# Substitutions in an antibody Fv against a C_GCAxxG_C_C family protein

The target is a C_GCAxxG_C_C family protein from the Terrabacteria group, possibly a single domain of it: MSVQKAKDNYLGKNKRRLNCAQSILDSFREKFNIDEATFNKFSRFGGGGAPNGVCGAYYAAKYILEKTDPEKSKELDVFFIEAAKSLNCKEIRGLKTLSCLGCVEKASQFINNFCF

The starting Fv, with its heavy (H:) and light (L:) chains each numbered sequentially: VH: QVQLTESGPGLVAPSQSLSITCTVSGFELKKSDLHWVRQPPGKGLEWLVVINPKGGTNYNSALKSRLSISKDNSKSQVFLKMNSLQTDDTAMYYCARSSDIPYWGQGTTLTVSS VL: DIELTQSPATLSVTPGDSVSLSCRASQSVDNFLHWYQQKSHESPRLLIKYVSSLQSGIPSRFSGSGSGTDFTLSINSVETEDFGMYFCQQVQQRTLTFGGGTKLEIK

Backbone model:
């Protein structure tokens, strides 16, 4: 199940630990034809390293959706803000509304439920 | 302005087939999910089917053997067909867009009666 | 399919009362739950997406809460325009379902 694979990627259960952004991309890699160069590029987007300081899991999900279903990209914002109360990584961590693993879970849930 | 307009036969005899059309304007059908939902008189809402931008479909499990949905993006039309109608298929039938700004048609009444 | 059970079936109140409408899912829908309002002779109107996200143009006296299997729509200080039917809808599964509805009526 793609949601569990994303969580296991973040927890290091699938050979090596991935950051929140790569955890999302790897779980959906085959279905969305994500190449190695793109996957490696996302290594820098964990821990608040994504553009504008947004959550890396959110950023990866946004990247996937903007390629395949732009209307669902707008829906992701509503869904993720409901769950995490912000898109900004620093704010999410300060609010403690959702863990980093929780962000990976919510982002992967959205892709899995609306893109398939 | 976004509009959805349902049109159908109104009255159909039992065992016959329903064909209803949703005509949309103010948005591109090729970019939106489109649903059919029905409501029997005095009862609740029953989701029937969705067709997504890529033409993929999901049907109500109890009704899927009798339902089919298709669309023509160039004519901005979505089509619902339902076979083997019975009197309990009497309902208001709505089409609805479920993107970031949801819109519902005003519905078209189907009465199944001899 | 996921069954949604709404309670009570009918809720009779006086304008100015505050009320809570319940929606219970037969299995977890996470936060993939929406609320609709339907007034007499009208099409349904979306009130809330994803448990608590209020749609544009919906009065702030409406709010939603819950997660998993238990969800609540709250109306603080009911107004006469609020009477009608309320439906929850789950969008967690690819086969969508509505609850049976709660009728909010004047006492």
């Amino acid at each position: 199940m793609s949601v569990q694979k994303a969580k296991d990627n973040y927890l290091g259960k699938n050979k090596r630990r991935l950051n929140c952004a790569q955890s999302i991309l790897d779980s959906f890699r085959e279905k969305f034809n994500i190449d190695e160069a793109t996957f490696n590029k996302f290594s820098r987007f964990g821990g608040g390293g994504a553009p504008n300081g947004v959550c890396g899991a959110y950023y990866a999900a946004k990247y996937i959706l903007e390629k395949t279903d732009p209307e669902k990209s707008k829906e992701l914002d509503v869904f993720f803000i409901e769950a995490a109360k912000s898109l900004n990584c620093k704010e999410i961590r300060g609010l403690k509304t959702l863990s980093c693993l929780g962000c990976v879970e919510k982002a992967s849930q959205f892709i899995n439920n609306f893109c398939f | 302005q976004v509009q959805l307009t349902e049109s159908g036969p109104g009255l159909v005899a039992p065992s016959q087939s329903l064909s209803i059309t949703c005509t949309v304007s103010g948005f591109e059908l090729k970019k939106s999910d489109l649903h059919w939902v029905r409501q029997p008189p005095g009862k609740g809402l029953e989701w029937l089917v969705v067709i997504n931008p890529k033409g993929g479909t999901n049907y109500n499990s109890a009704l899927k053997s009798r339902l089919s949905i298709s669309k023509d993006n160039s004519k901005s039309q979505v089509f619902l067909k339902m076979n083997s109608l019975q009197t309990d298929d009497t309902a208001m039938y709505y089409c609805a867009r479920s993107s970031d700004i949801p819109y519902w048609g005003q519905g078209t009444t189907l009465t199944v009666s001899s | 399919d996921i069954e949604l059970t709404q309670s009570p079936a009918t809720l009779s109140v006086t304008p100015g009362d505050s009320v809570s409408l319940s929606c219970r899912a037969s299995q977890s829908v996470d936060n993939f739950l929406h609320w609709y309002q339907q007034k007499s002779h009208e099409s349904p109107r979306l009130l809330i997406k994803y448990v608590s996200s209020l749609q544009s143009g919906i009065p702030s006296r409406f709010s939603g809460s819950g997660s998993g299997t238990d969800f609540t729509l709250s109306i603080n200080s009911v107004e006469t325009e609020d009477f009608g039917m309320y439906f929850c809808q789950q969008v967690q599964q690819r086969t969508l379902t509505f609850g049976g509805g709660t009728k909010l009526e004047i006492k």

Every structure and binding outcome here comes from prediction, and nothing has been measured.

1. H:D33G and L:F32L are made in the starting design, which is the template until a variant improves on it. The predicted effect is strongly negative. In the template, H:D33 forms a salt bridge with target K72 (target residues carry no prefix), and L:F32 lies against F79, Q109, F110 and N113. The variant cannot be placed reliably on the target. Losing the charge, the aromatic ring or both may be responsible, and neither substitution is kept.

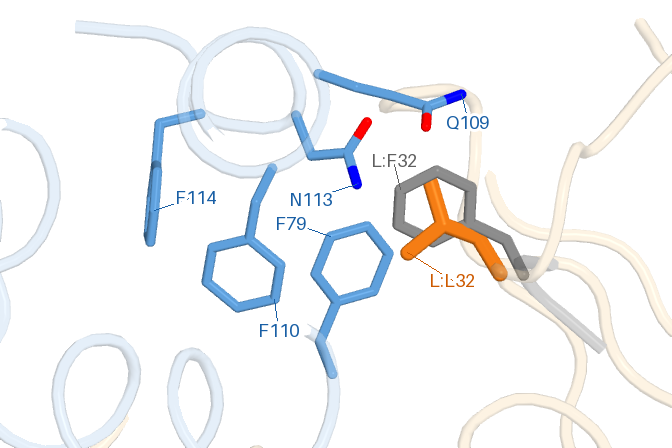
L:F32L near F79, Q109, F110, N113 and F114, with the old side chain gray, the new one orange and target residues blue. Throughout, dashed lines are the polar contacts of just the one model drawn; the text goes by what most predictions agree on, which may be fewer bonds.

2. With H:D33Q and L:S52E, computed binding goes down sharply. No dependable binding geometry emerges, so any explanation rests on the template, which stays unchanged. Glutamine lacks the charge that pairs H:D33 with K72. In CDR-L2, glutamate replaces a serine that hydrogen bonds to E82, and the two acids would probably repel.

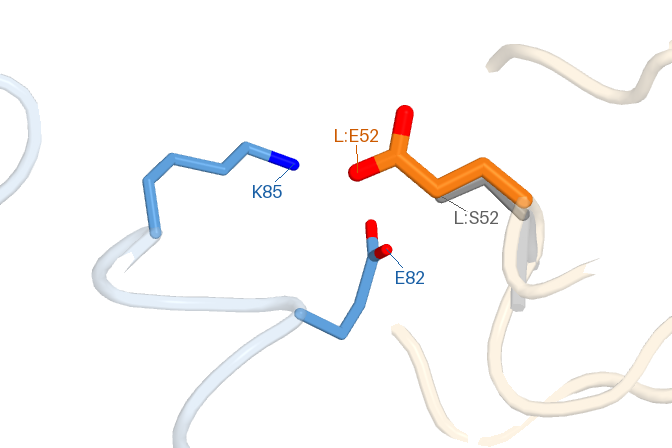
L:S52E beside E82 and K85, with the variant superposed on the template's pose.

3. H:N58R, in CDR-H2, is computed to be highly favorable. The asparagine has no consistent target contact, whereas the arginine rests against F116. Nearby, H:V50 gains packing with F116 and H:N52 gains a hydrogen bond to its backbone, although L:R94 loses its packing there. The longer side chain probably helps the heavy chain enclose this aromatic residue. This variant becomes the template.

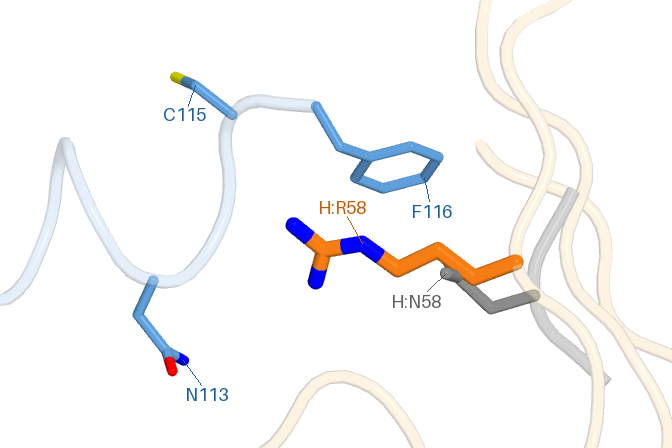
H:N58R with target residues N113, C115 and F116.

4. Combining H:R97V with L:Y50D has a large negative predicted effect. H:R97, in CDR-H3, forms a salt bridge with E71. L:Y50, in CDR-L2, hydrogen bonds to E75 and covers V78, F79, E82 and F114. Aspartate would leave that hydrophobic patch uncovered and put a negative charge near two glutamates, which may explain why the variant has no reliable placement. It is discarded.

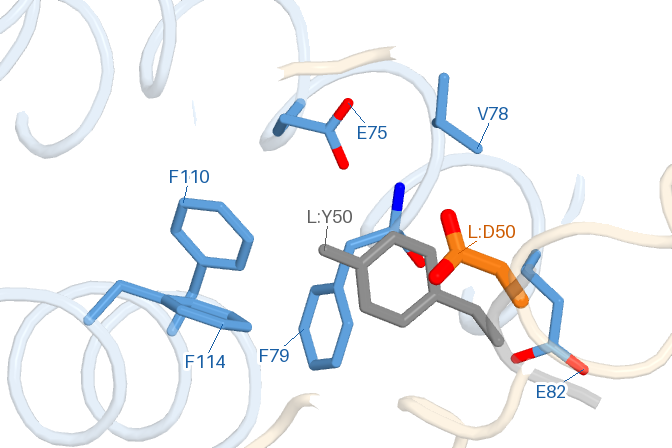
L:Y50D, overlaid on the template's pose, among E75, V78, F79, E82, F110 and F114.

5. H:S98F with L:S53H is computed to be unfavorable. H:S98 grazes E71, and phenylalanine finds no lasting contact in its place. At L:53, histidine packs against V78, where serine only brushes V78 and E82. Elsewhere, like charges draw together, H:D100 with E75 and L:R94 with target K31, and their repulsion may outweigh the added packing. The template is retained.

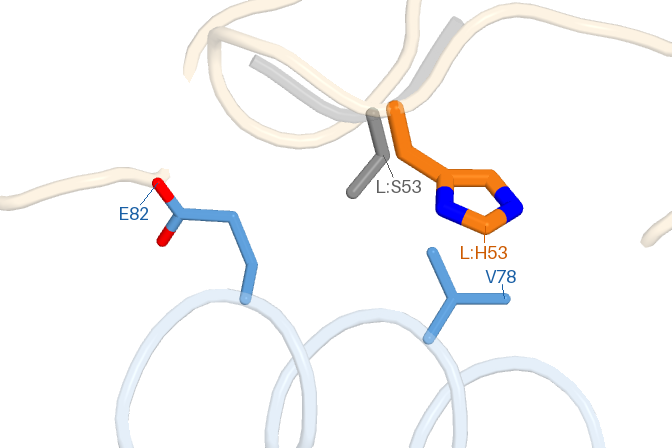
L:S53H next to V78 and E82.

6. H:N52S, H:R97S and L:N31G leave computed binding about the same. H:S52 still lies against F116 but lacks the hydrogen bond to its backbone, and H:S97 gives up the E71 salt bridge. L:G31 loses the asparagine's packing with F79 and its hydrogen bonds to E82 and K106. New contacts from L:D30 to K106 and Q109 may compensate, or the lost bonds may contribute little. The substitutions are not adopted.

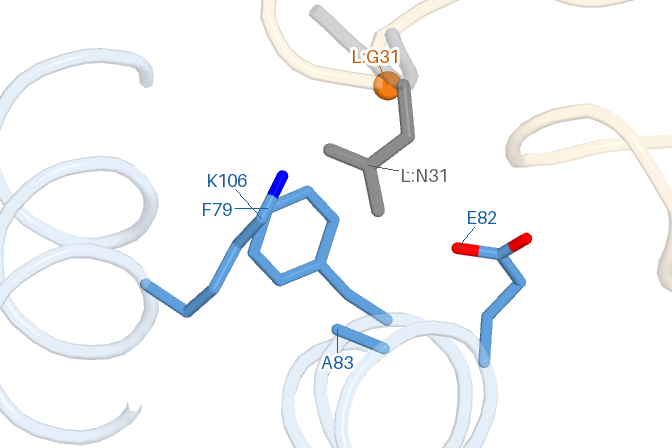
L:N31G near F79, E82, A83 and K106.

7. When H:K54F and H:G56R enter CDR-H2, computed binding goes down. Phenylalanine skims T68, where lysine has no stable contact. Arginine turns glycine's marginal contact with F116 into packing and a hydrogen bond to the target backbone. These gains do not explain the decline. H:D100 again nears E75, but it also does so in the neutral variant 6. The template stands.

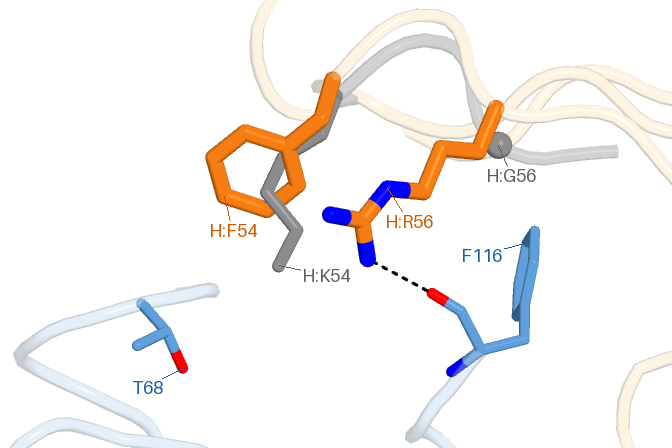
H:G56R and H:K54F with T68 and F116.

8. For H:P53L with H:D100L, the predicted effect is positive. H:L53, in CDR-H2, packs against D69, which proline hardly reaches. In CDR-H3, H:D100 lies against K74 and makes a backbone hydrogen bond with E75, whereas leucine packs against both residues. Removing a negative charge beside E75 plausibly helps, though the two substitutions cannot be judged separately. Both pass into the template.

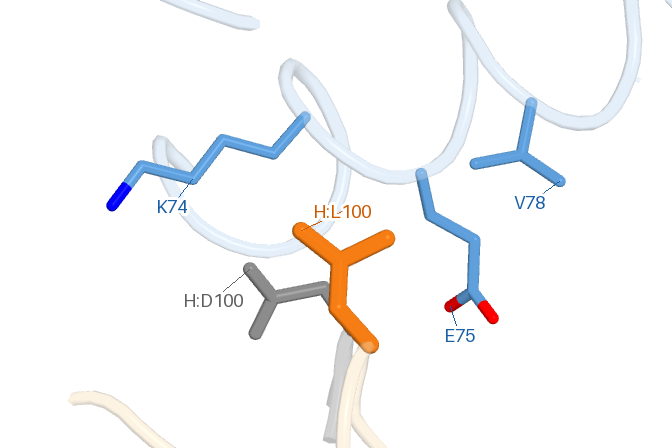
H:D100L beside K74, E75 and V78.

9. With H:K31S, L:N31L and L:S53A, computed binding goes up. H:31 stays at the fringe of the interface, near E71. L:31 trades hydrogen bonds with E82 and K106 for packing against A83, and its neighbor L:D30 gains a salt bridge with K106. L:53 shifts from a faint contact with V78 to packing against E82. Better nonpolar fit and the new charge pair may both contribute, and all three substitutions are carried forward.

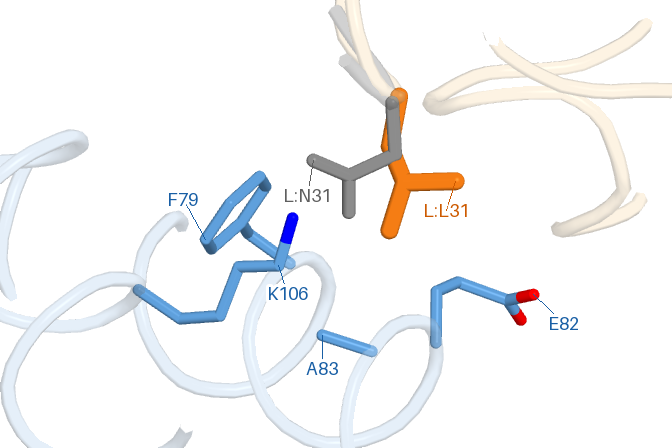
L:N31L among F79, E82, A83 and K106.

10. H:E28S and H:I101E are computed to be roughly neutral. Neither position holds a target contact before or after substitution. Packing against E75 passes from L:K49 to H:L100, and the salt bridge between H:R97 and E71 disappears, again suggesting that this bridge is dispensable. The template is unchanged.

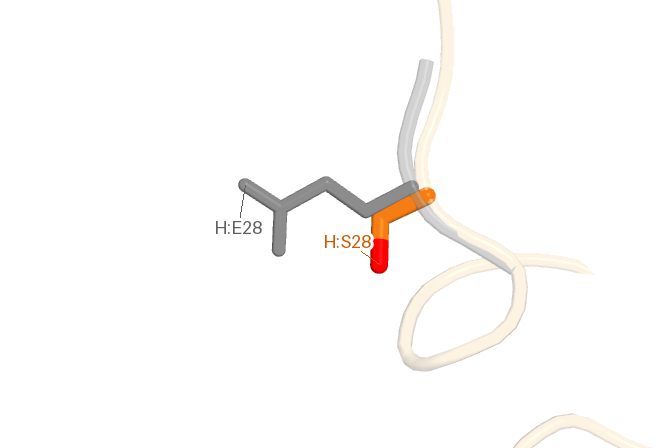
H:E28S, with no target residue near enough to be shown.

11. The pair L:D30T and L:R94M has a negative predicted effect. L:D30, in CDR-L1, forms a salt bridge with K106 and a hydrogen bond with Q109, while threonine only grazes them. In CDR-L3, methionine lies against F116 as the template's arginine does. The lost polar contacts are therefore the likelier cause, although neither substitution is tested alone. Both are dropped.

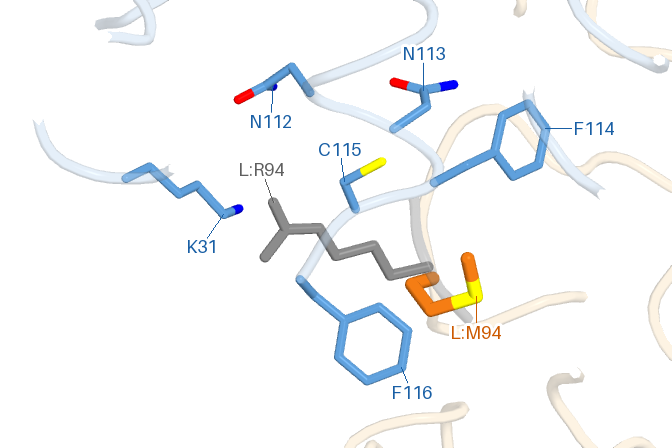
L:R94M near target K31 and the segment from N112 to F116.

12. H:R58K, H:L100F and L:L31F together are computed to be unfavorable. Lysine preserves the packing against F116. H:F100 exchanges leucine's contact with K74 for K72, E75 and F114, and L:F31 spreads from A83 onto F79, E82 and K106. L:K49 no longer packs against E75. The contacts offer no clear explanation, though the rings may crowd the interface or lysine may replace arginine imperfectly. The variant is set aside.

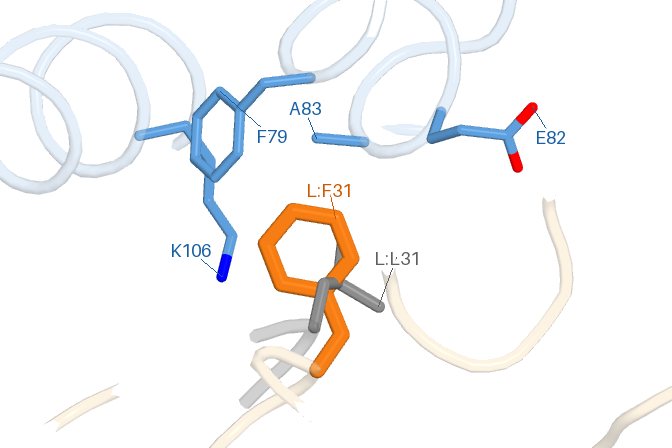
L:L31F with F79, E82, A83 and K106.

13. After H:L53Q, H:S99G and L:S52G, computed binding is essentially unchanged. Glutamine loosens the contact with D69, H:99 remains marginal to E71 and E75, and L:G52 loses the hydrogen bond to E82. E71 also loses its bonds to H:S32 and H:R97. Possibly in compensation, H:L100 gains a backbone hydrogen bond with E75, and L:Q93 engages N112 and N113. The template is kept.

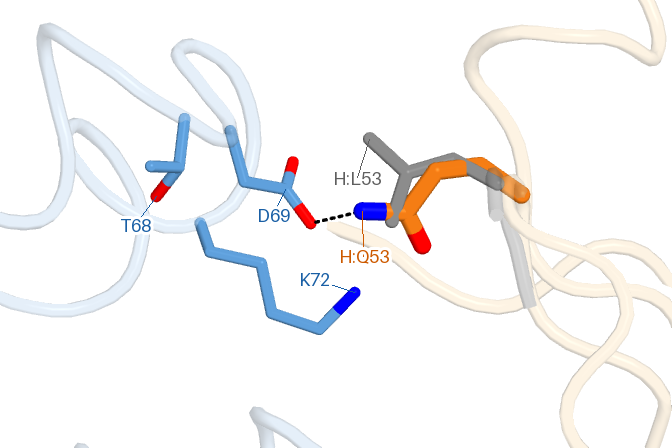
H:L53Q near T68, D69 and K72.

14. The predicted effect of H:L34I with L:Q93S is about neutral. Neither residue at H:34 contacts the target consistently. In CDR-L3, L:93 loses its backbone hydrogen bond with N113, but L:Q92 gains a hydrogen bond to the same residue and may fill the role. Neither substitution is retained.

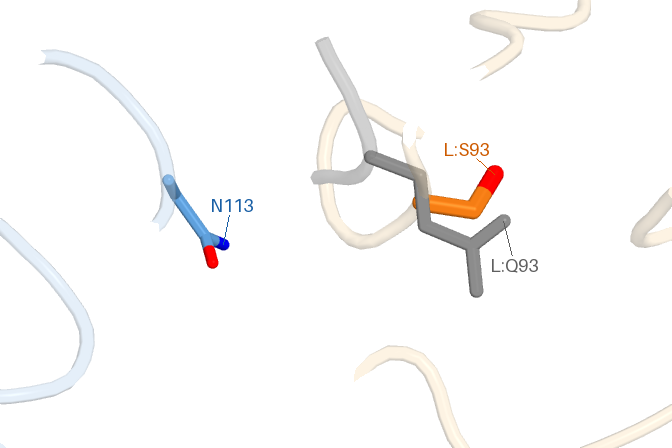
L:Q93S beside N113.

15. H:R58G, H:R97H and L:Y50R are computed to be highly unfavorable. The variant has no trustworthy modelled complex and is discarded. It removes the arginine that packs against F116, the arginine paired with E71, and the tyrosine that spans E75, V78, F79, E82 and F114. Since losing the E71 bridge is tolerated elsewhere, H:58 and L:50 are the likelier causes.

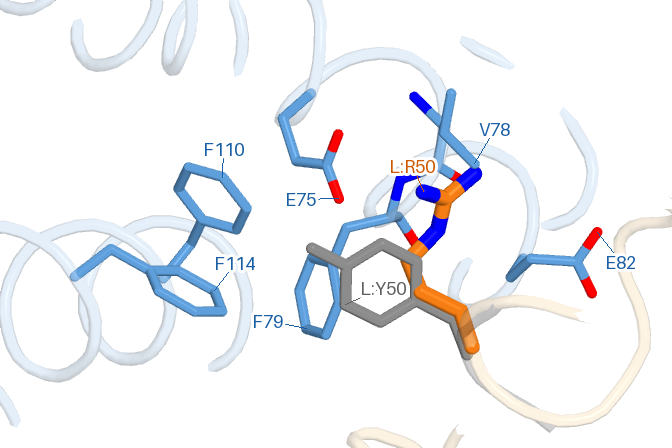
L:Y50R, placed in the template's pose, with E75, V78, F79, E82, F110 and F114.

16. With L:L31V, L:F32H and L:K49H, computed binding goes down. Valine keeps the contact with A83 and adds F79 and E82. L:H32, however, retains only F79 from a surface that also includes Q109, N113 and F114. At framework position L:49, histidine lies against V78 and the lysine's salt bridge with E75 is gone. Histidine is more polar than phenylalanine and mostly uncharged, so it may suit neither role. The template stays.

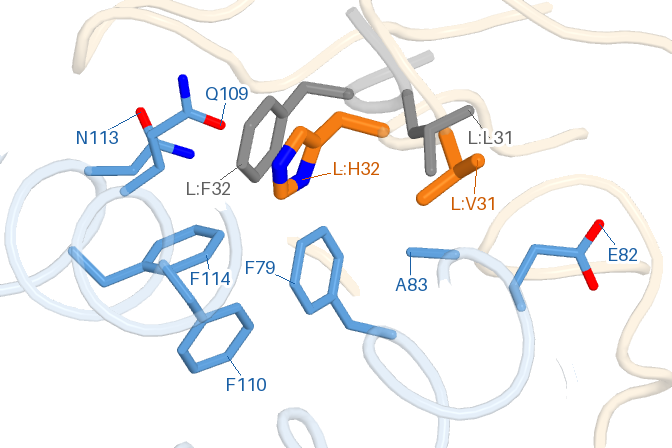
L:F32H and L:L31V near F79, E82, A83, Q109, F110, N113 and F114.

17. L:R94K makes no appreciable difference to computed binding. The arginine rests against F116, while lysine makes no persistent contact. This light-chain contact thus appears to matter little, consistent with its loss in variant 3. The substitution is not adopted.

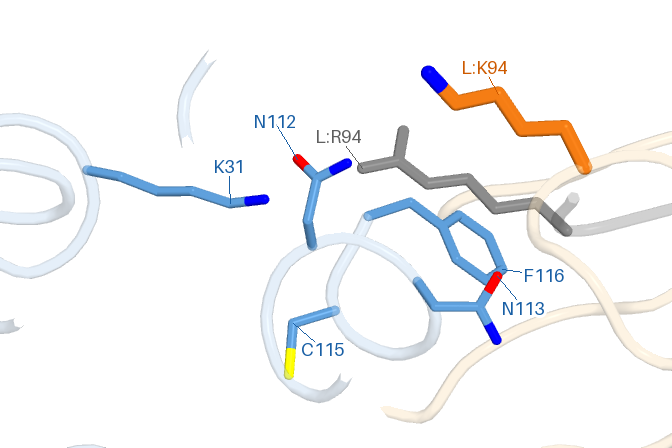
L:R94K with target K31, N112, N113, C115 and F116.

The best design overall is variant 9, which carries H:K31S, H:P53L, H:N58R, H:D100L, L:N31L and L:S53A. Its interface is modelled with confidence, and its predicted binding is far better than that of the starting design.

Its sequence: VH: QVQLTESGPGLVAPSQSLSITCTVSGFELKSSDLHWVRQPPGKGLEWLVVINLKGGTRYNSALKSRLSISKDNSKSQVFLKMNSLQTDDTAMYYCARSSLIPYWGQGTTLTVSS VL: DIELTQSPATLSVTPGDSVSLSCRASQSVDLFLHWYQQKSHESPRLLIKYVSALQSGIPSRFSGSGSGTDFTLSINSVETEDFGMYFCQQVQQRTLTFGGGTKLEIK

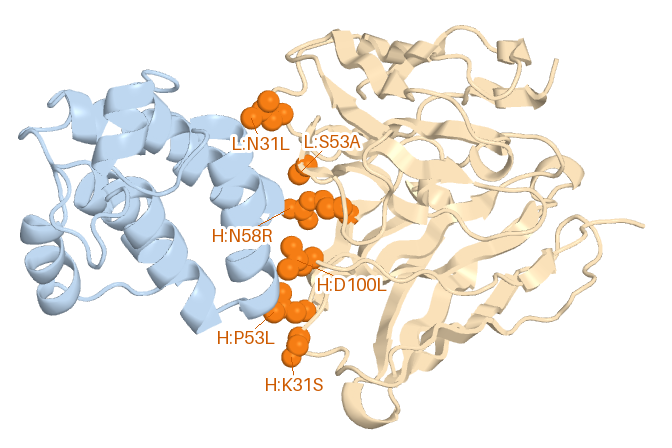
The final complex, with the target pale blue, the binder pale orange and the side chains that differ from the start as orange spheres.

The predictions favor a binder that covers the target's hydrophobic residues and complements the charges around them. The aromatic side chains of L:F32 and L:Y50 cover the patch around V78, F79 and F114. Arginine at H:58 packs against F116 and is the only gain traced to a single substitution. Around this core, the favored design pairs H:D33 with K72, L:D30 with K106 and L:K49 with E75. Leucines at H:53, H:100 and L:31 and alanine at L:53 are also favored, though only as parts of combinations. The E71 salt bridge and the contacts of L:93 and L:94 appear more flexible.

On the evidence of combined substitutions, the predictions disfavor replacing the two light-chain aromatics, breaking the charge pairs with K72, K106 or E75, and placing acids beside E75 or E82. They also give no support to adding bulky rings around the interface, even where those rings touch more of the target.